# Editing a minibinder against a minor tail protein

A tyrosine on one strand of the minor tail protein is the landmark of this site, meeting both a helix and a loop of the 76-residue starting binder. All structures and outcomes here are computed predictions about the interface, not measurements.

Target: MSDLYSAARVEAAKAQFNWLTDDFKLAFIDVDEYTANTATDLVLDDIPSAAVIAISDALDTKSVSASGWMKAGTTIFTAPEGNIGEAVVLFKDTGDATTSTLVAYLDSEEYQSVIPNGADIYVLWHADGIIQF

Starting binder: SLIREKLVEAIEEKLDQEPFKEDTIEFEVNGVTWTLDIELFRDEDDDEDDGYLSDEGRERIIQAFKNGNILPFPLQ

Predicted complex (target, then binder):
Amino acid sequence: MSDLYSAARVEAAKAQFNWLTDDFKLAFIDVDEYTANTATDLVLDDIPSAAVIAISDALDTKSVSASGWMKAGTTIFTAPEGNIGEAVVLFKDTGDATTSTLVAYLDSEEYQSVIPNGADIYVLWHADGIIQF
Amino acid sequence: SLIREKLVEAIEEKLDQEPFKEDTIEFEVNGVTWTLDIELFRDEDDDEDDGYLSDEGRERIIQAFKNGNILPFPLQ
Repeated sequence: MSDLYSAARVEAAKAQFNWLTDDFKLAFIDVDEYTANTATDLVLDDIPSAAVIAISDALDTKSVSASGWMKAGTTIFTAPEGNIGEAVVLFKDTGDATTSTLVAYLDSEEYQSVIPNGADIYVLWHADGIIQF
Repeated sequence: SLIREKLVEAIEEKLDQEPFKEDTIEFEVNGVTWTLDIELFRDEDDDEDDGYLSDEGRERIIQAFKNGNILPFPLQ
């Protein structure tokens, strides 16, 4: 299941969300430890720490397409360790998990899961974009 | 998986052709067309302008893909 968190839609409606100037990262998720509730989960602190395998490098090379798709370059989890993961949570990073707004829950589902093995993990985005409000 | 096998084939072809900065990888699995952007290197200049990848860097990336250290996300 992939979906946008209501918290980010609320920020967008209040002009408090800017894909180009805000900082964003991914949390690599053990889906056995976290069941996303995109209607009620608000900030990174709402995700159990046991579910967060790793935090990615900041998304860079960001753009917005003419149709409103949010895009970024390939995102990397540097040398993660932990349980098998298959989903990522995109969040707006403020440096504080209690204020870092959740944006999207993205699940690779039947396509790919990854067992961390000490090497970097590469997140490959669709050419048309990552998310659209 | 079949998706991983197709990704490895696609990246090997791209890395063998030209200095590689960013590109689109396309393939089909079970009637579904995958179109993924890949940007493995960012704005890093050096005096040897023969591409971003050393032979060691290229091999490291190919091995990561072969080992399944990838998370592809289709259009949402």

That tyrosine, target Y122, lies in a stretch running through L124 to A127, which pairs with the binder's second and third strands. Residues numbered above 76 are the target's; lower numbers are the binder's unless marked "target". Each variant is built from the incumbent, the best design so far, and its edits carry forward only if it takes over.

## 1. L7E and F65R

With L7E and F65R, computed binding goes down. L7 in the first helix and F65 in the second originally touch L124, and F65 also meets Y122. The variant has no reliable pose, but charged side chains plausibly suit this nonpolar patch poorly.

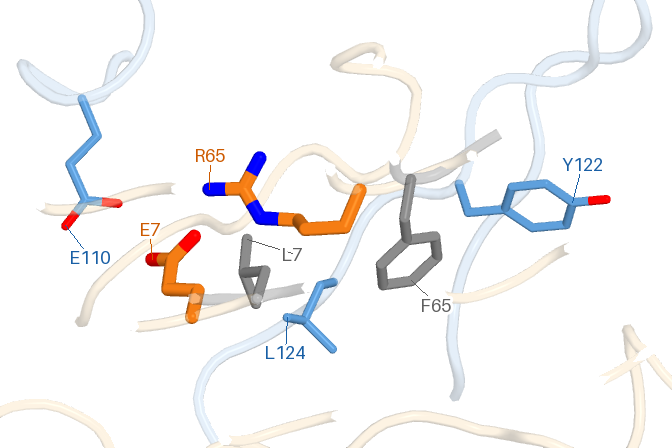
L7E and F65R near target E110, Y122 and L124, with old side chains gray, new ones orange and target residues blue. Each close-up shows one of several predicted models, with close polar atoms joined by dashes; only those that persist from model to model count as bonds in the text.

## 2. W34F and A64V

The W34F and A64V variant is predicted to bind far worse. In the incumbent, second-strand W34 touches Y111 and helical A64 lies against Y122. Branched valine may crowd the tyrosine, though the new complex is too uncertain to show this.

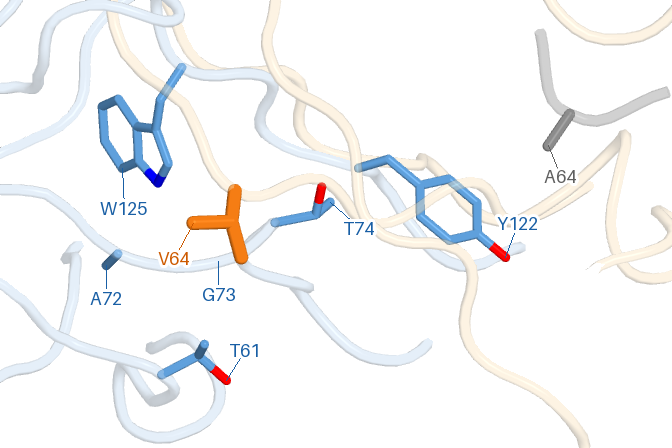
A64V laid onto the incumbent's pose, near target T74, Y122 and W125.

## 3. R4I and E56S

R4I and E56S send computed binding sharply up, making this the incumbent. In the first helix, R4 only grazes Q112, whereas isoleucine packs against it. Position 56, in the second helix, has no lasting target contact either way.

The second strand also changes register: T33 takes over the backbone hydrogen bond to A127 from T35, which replaces D37 opposite W125. The gain may reflect both packing and realignment, and neither edit can be credited alone.

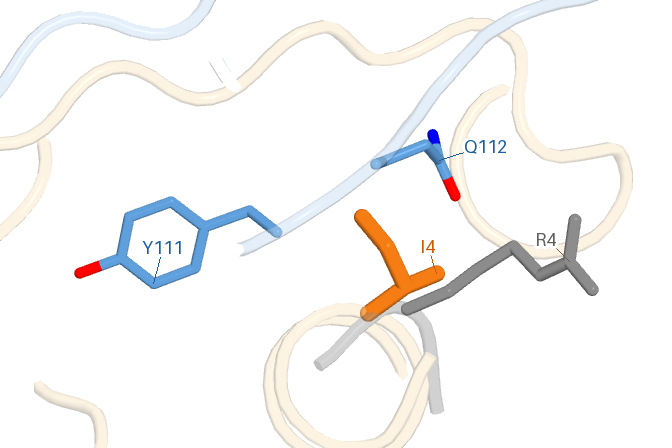
R4I beside target Y111 and Q112.

## 4. W34F and T35S

Adding W34F and T35S gives a new incumbent, predicted to bind better. The ring at 34 goes from touching L124 and W125 to bridging Y111 and L124, perhaps a better fit. Serine keeps threonine's backbone bond to W125 and contact with A127. This casts suspicion on A64V in variant 2, although the background differs.

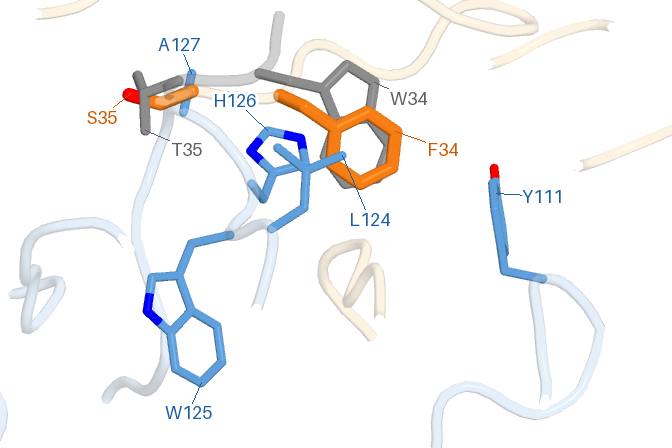
W34F and T35S with target Y111 and L124 through A127.

## 5. F41K and G68S

After the loop edits F41K and G68S, computed binding drops steeply. Lysine gives up phenylalanine's packing against Y122, while serine loses glycine's backbone hydrogen bond to Q112. Glycine allows backbone angles that other residues resist, and this loop may need them.

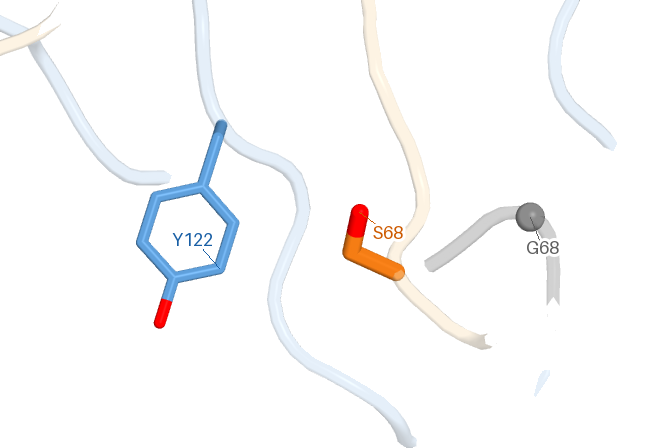
G68S near target Y122, with the old binder laid onto the new pose.

## 6. D37Y and G68M

D37Y with G68M is predicted to bind much worse. Second-strand D37 sits near the like-charged target D60, but it also hydrogen-bonds to target T74. Tyrosine removes the charge and the bonds together. M68 reaches Y122 yet loses the Q112 bond, so the added packing apparently fails to compensate.

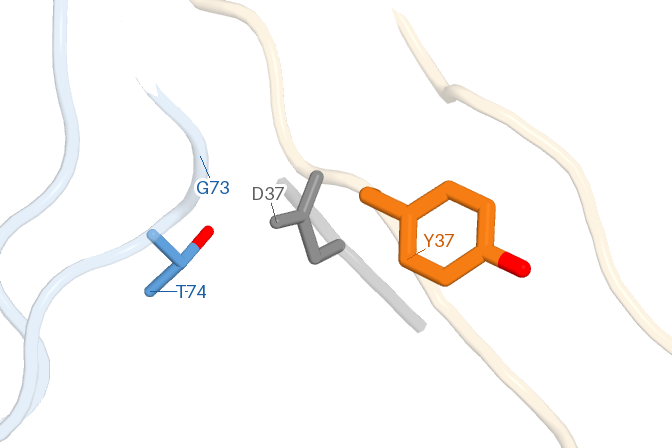
D37Y beside target G73 and T74.

## 7. F41L and L71V

With F41L and L71V, computed binding falls a long way. Leucine at 41 still touches Y122. On the third strand, valine keeps the backbone bonds to Y122 and L124 but loses L71's packing against target F28, E86 and V114. Strand pairing alone seems insufficient without a side chain that reaches this pocket.

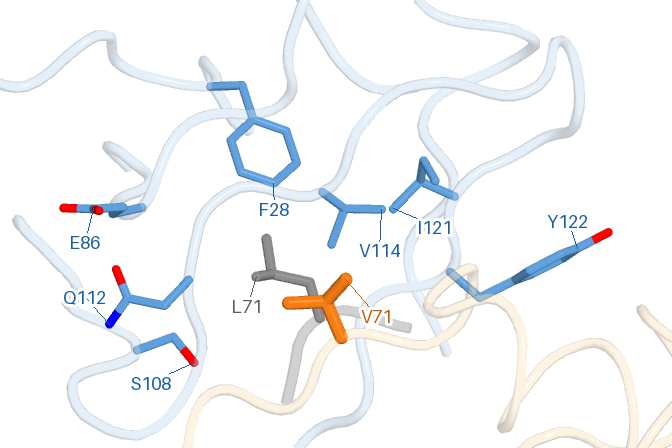
L71V among target F28, E86, V114 and Y122.

## 8. L40Y and L75I

The loop edits L40Y and L75I bring computed binding down. Tyrosine trades packing on target T74 and Y122 for a hydrogen bond to the T74 backbone. Isoleucine keeps target W69 but loses H126. Leucine's shape may fit better at either position.

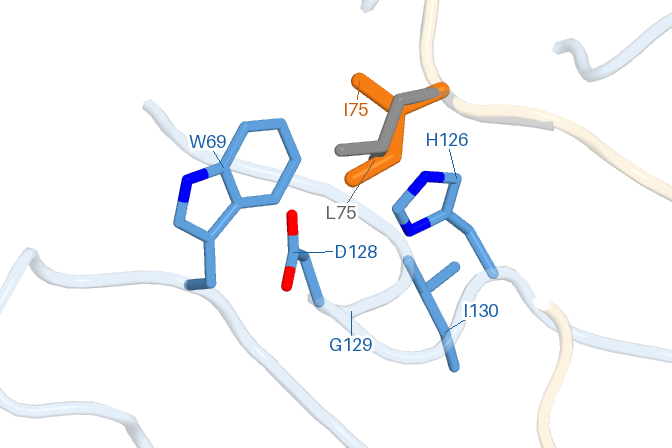
L75I near target W69, H126 and D128.

## 9. T33I and L71N

A variant carrying T33I and L71N is predicted to bind far worse. No dependable pose emerges. Incumbent T33 bonds to A127 through its backbone, which isoleucine could also do. The likelier problem is polar asparagine where L71 packs against target F28 and V114.

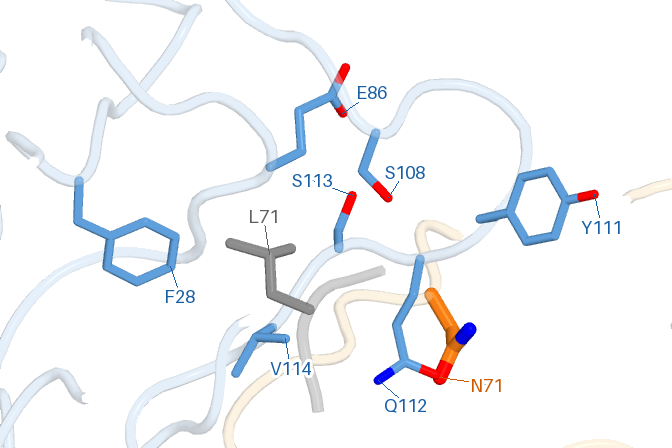
L71N laid onto the incumbent's pose, among target F28, E86 and V114.

## 10. F27I and V32E

F27I and V32E leave computed binding about level, so the incumbent stays. On the second strand, glutamate packs against and hydrogen-bonds to H126, which valine merely brushes. On the first, isoleucine loses most of F27's contact with L124. The gain and loss may cancel.

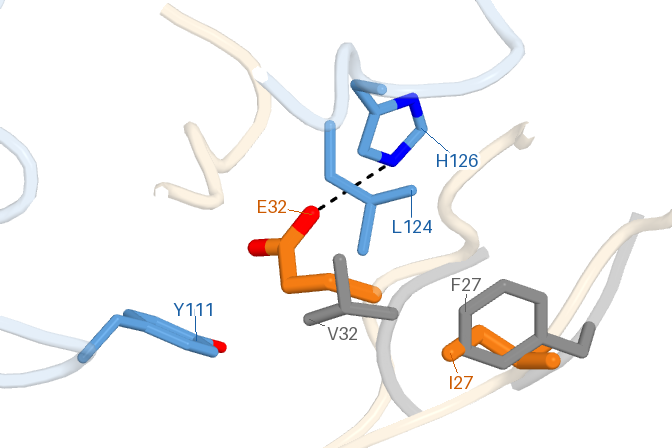
F27I and V32E with target Y111, L124 and H126.

## 11. I4N and I70V

With I4N and I70V, predicted binding is essentially unchanged, and neither is kept. Asparagine still packs against Q112 and adds a hydrogen bond, so position 4 apparently need not be nonpolar. Third-strand V70 lets go of Y122 but retains L124 and its backbone bond to Q112. G68's own bond to Q112 disappears, suggesting that bond alone is dispensable.

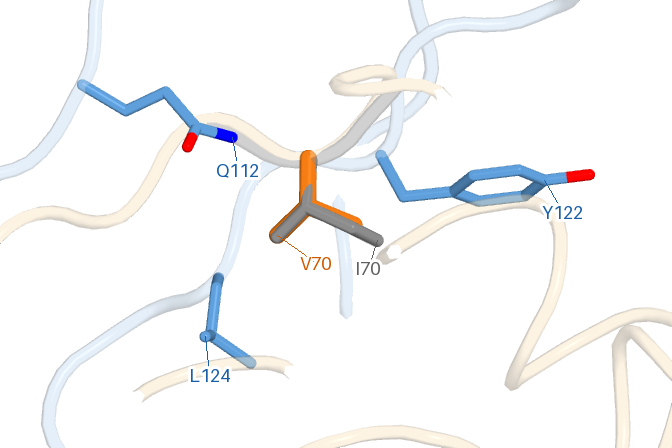
I70V beside target Q112, Y122 and L124.

## 12. L7F and V32E

L7F and V32E raise computed binding, and both join the incumbent. L7 has by now little target contact, whereas the larger phenylalanine reaches Y111 and L124. E32 again bonds to H126. Since V32E brings no net gain alongside F27I, the new ring plausibly helps, but neither edit is tested alone.

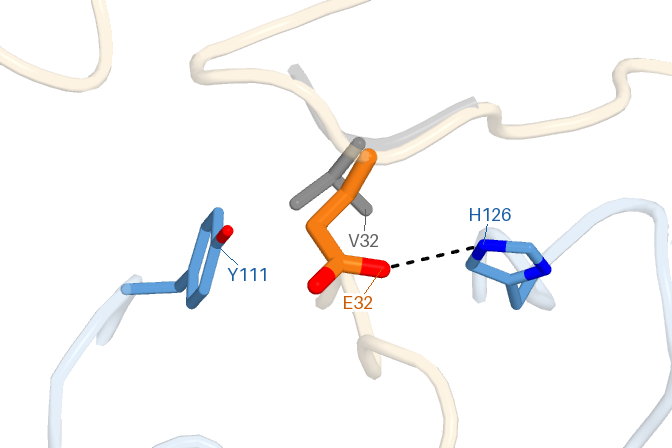
V32E beside target Y111 and H126.

## 13. F73K and L75T

The pair F73K and L75T is predicted to bind much worse. Third-strand F73 nestles among V88, L106, D107, S108, V123 and W125. Lysine preserves strand pairing and bonds to the backbones of E86 and L106, but packs only against V88 and W125. Threonine at 75 loses D128. New hydrogen bonds seem a poor exchange for a ring filling a largely nonpolar pocket.

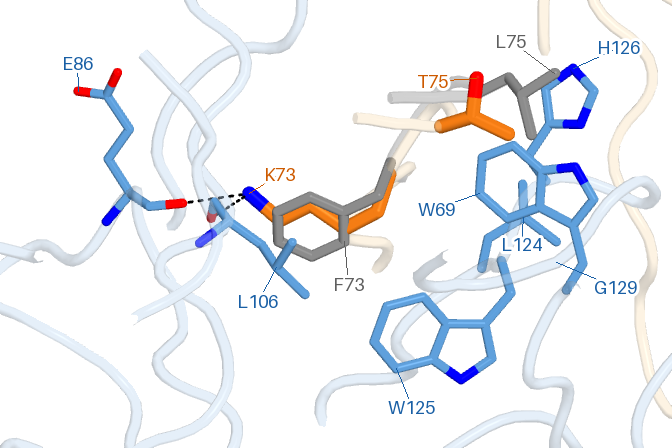
F73K and L75T with target W69, E86, L106, W125 and H126.

## 14. T33Q and N69Y

Under T33Q and N69Y, computed binding goes down sharply. Glutamine loses T33's backbone bonds to H126 and A127. In the loop before the third strand, tyrosine loses N69's bonds to N117 and Y122. The whole binder shifts, perhaps because both anchors are disturbed together.

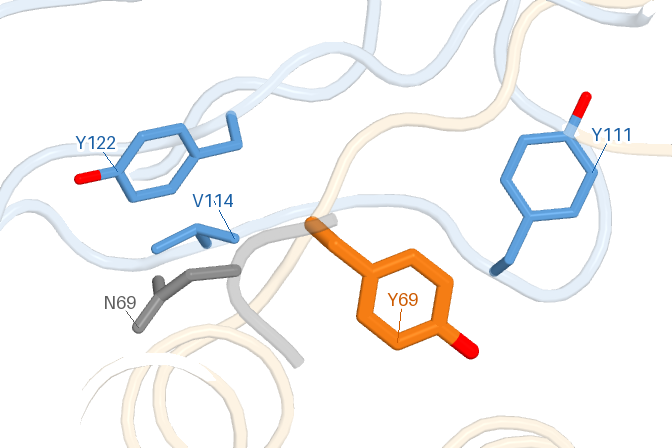
N69Y near target Y111, V114 and Y122, with the old binder laid onto the new pose.

## 15. F27L and F34G

F27L with F34G is predicted to bind far worse. F27 now only skims L124, so leucine has little contact to lose. Glycine, however, removes the ring bridging Y111 and L124, probably leaving a cavity and loosening the second strand.

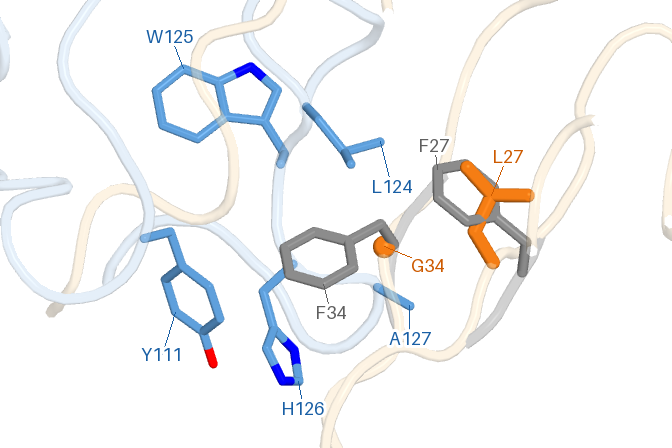
F27L and F34G with target Y111 and L124 through A127.

## 16. I3S and P72Q

I3S and P72Q lower computed binding greatly. Serine loses the first-helix contact of I3 with Y111. Glutamine touches Y111 and L124 but gives up P72's packing on Q112 and backbone bond to S108. Proline's rigidity may help position the third strand.

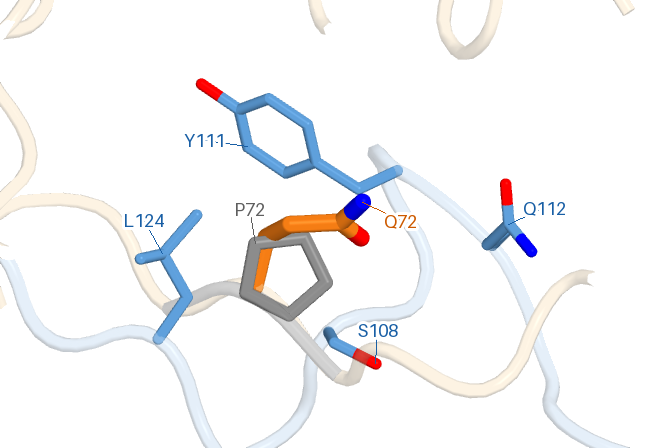
P72Q among target S108, Y111, Q112 and L124.

## 17. F41W and G68E

With F41W and G68E, the design is predicted to bind much worse. Tryptophan, though aromatic, does not keep F41's contact with Y122, and glutamate loses the Q112 bond. Every replacement of G68 accompanies a large drop, consistent with a backbone that needs glycine, though each comes with another edit.

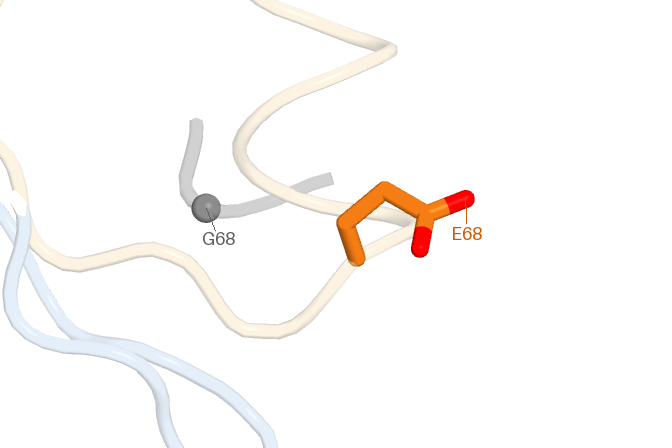
G68E, with the old binder laid onto the new pose.

## 18. F41M and P74L

F41M and P74L take computed binding down. Methionine has no stable hold on Y122, while leucine in the terminal loop touches Y111 as proline does. Losing the phenylalanine ring or proline's stiffness could be responsible; the contacts do not settle which.

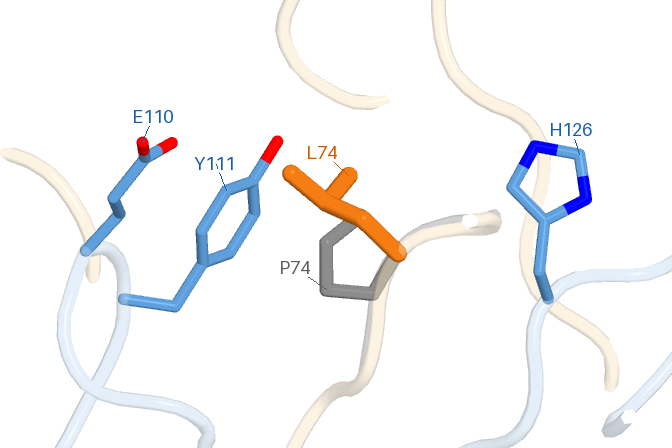
P74L near target E110, Y111 and H126.

## The final design

The best design is variant 12, carrying R4I, L7F, V32E, W34F, T35S and E56S. It is predicted to bind far better than the start, with a confidently modelled interface.

Final binder: SLIIEKFVEAIEEKLDQEPFKEDTIEFEVNGETFSLDIELFRDEDDDEDDGYLSDSGRERIIQAFKNGNILPFPLQ

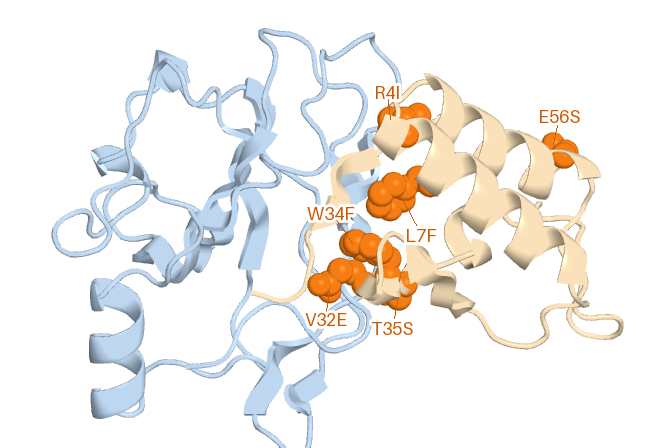
The final complex, with the target pale blue, the binder pale orange and side chains that differ from the start as orange spheres.

## What this target wants

The predictions favor backbone pairing along target Y122 to A127, supplied by binder positions 33, 35, 69, 71 and 73 and reinforced by nonpolar packing. Because the edits come in pairs, individual preferences remain inferences.

On the binder, they favor leucine at 71 reaching target F28, and phenylalanine at 73 against V88 and W125. Phenylalanines at 7 and 34 cover Y111 and L124, with I3 and P72 also against Y111. F41 and a small A64 suit Y122, while leucines at 40 and 75 suit target I76 and target W69 respectively. Polar E32, D37 and N69 offer hydrogen bonds around this core, and position 4 accepts isoleucine or asparagine.

The predictions disfavor charged or polar residues in the nonpolar patches, shortened side chains at 34 or 71, bulky replacements for D37 or N69, and giving up glycine at 68.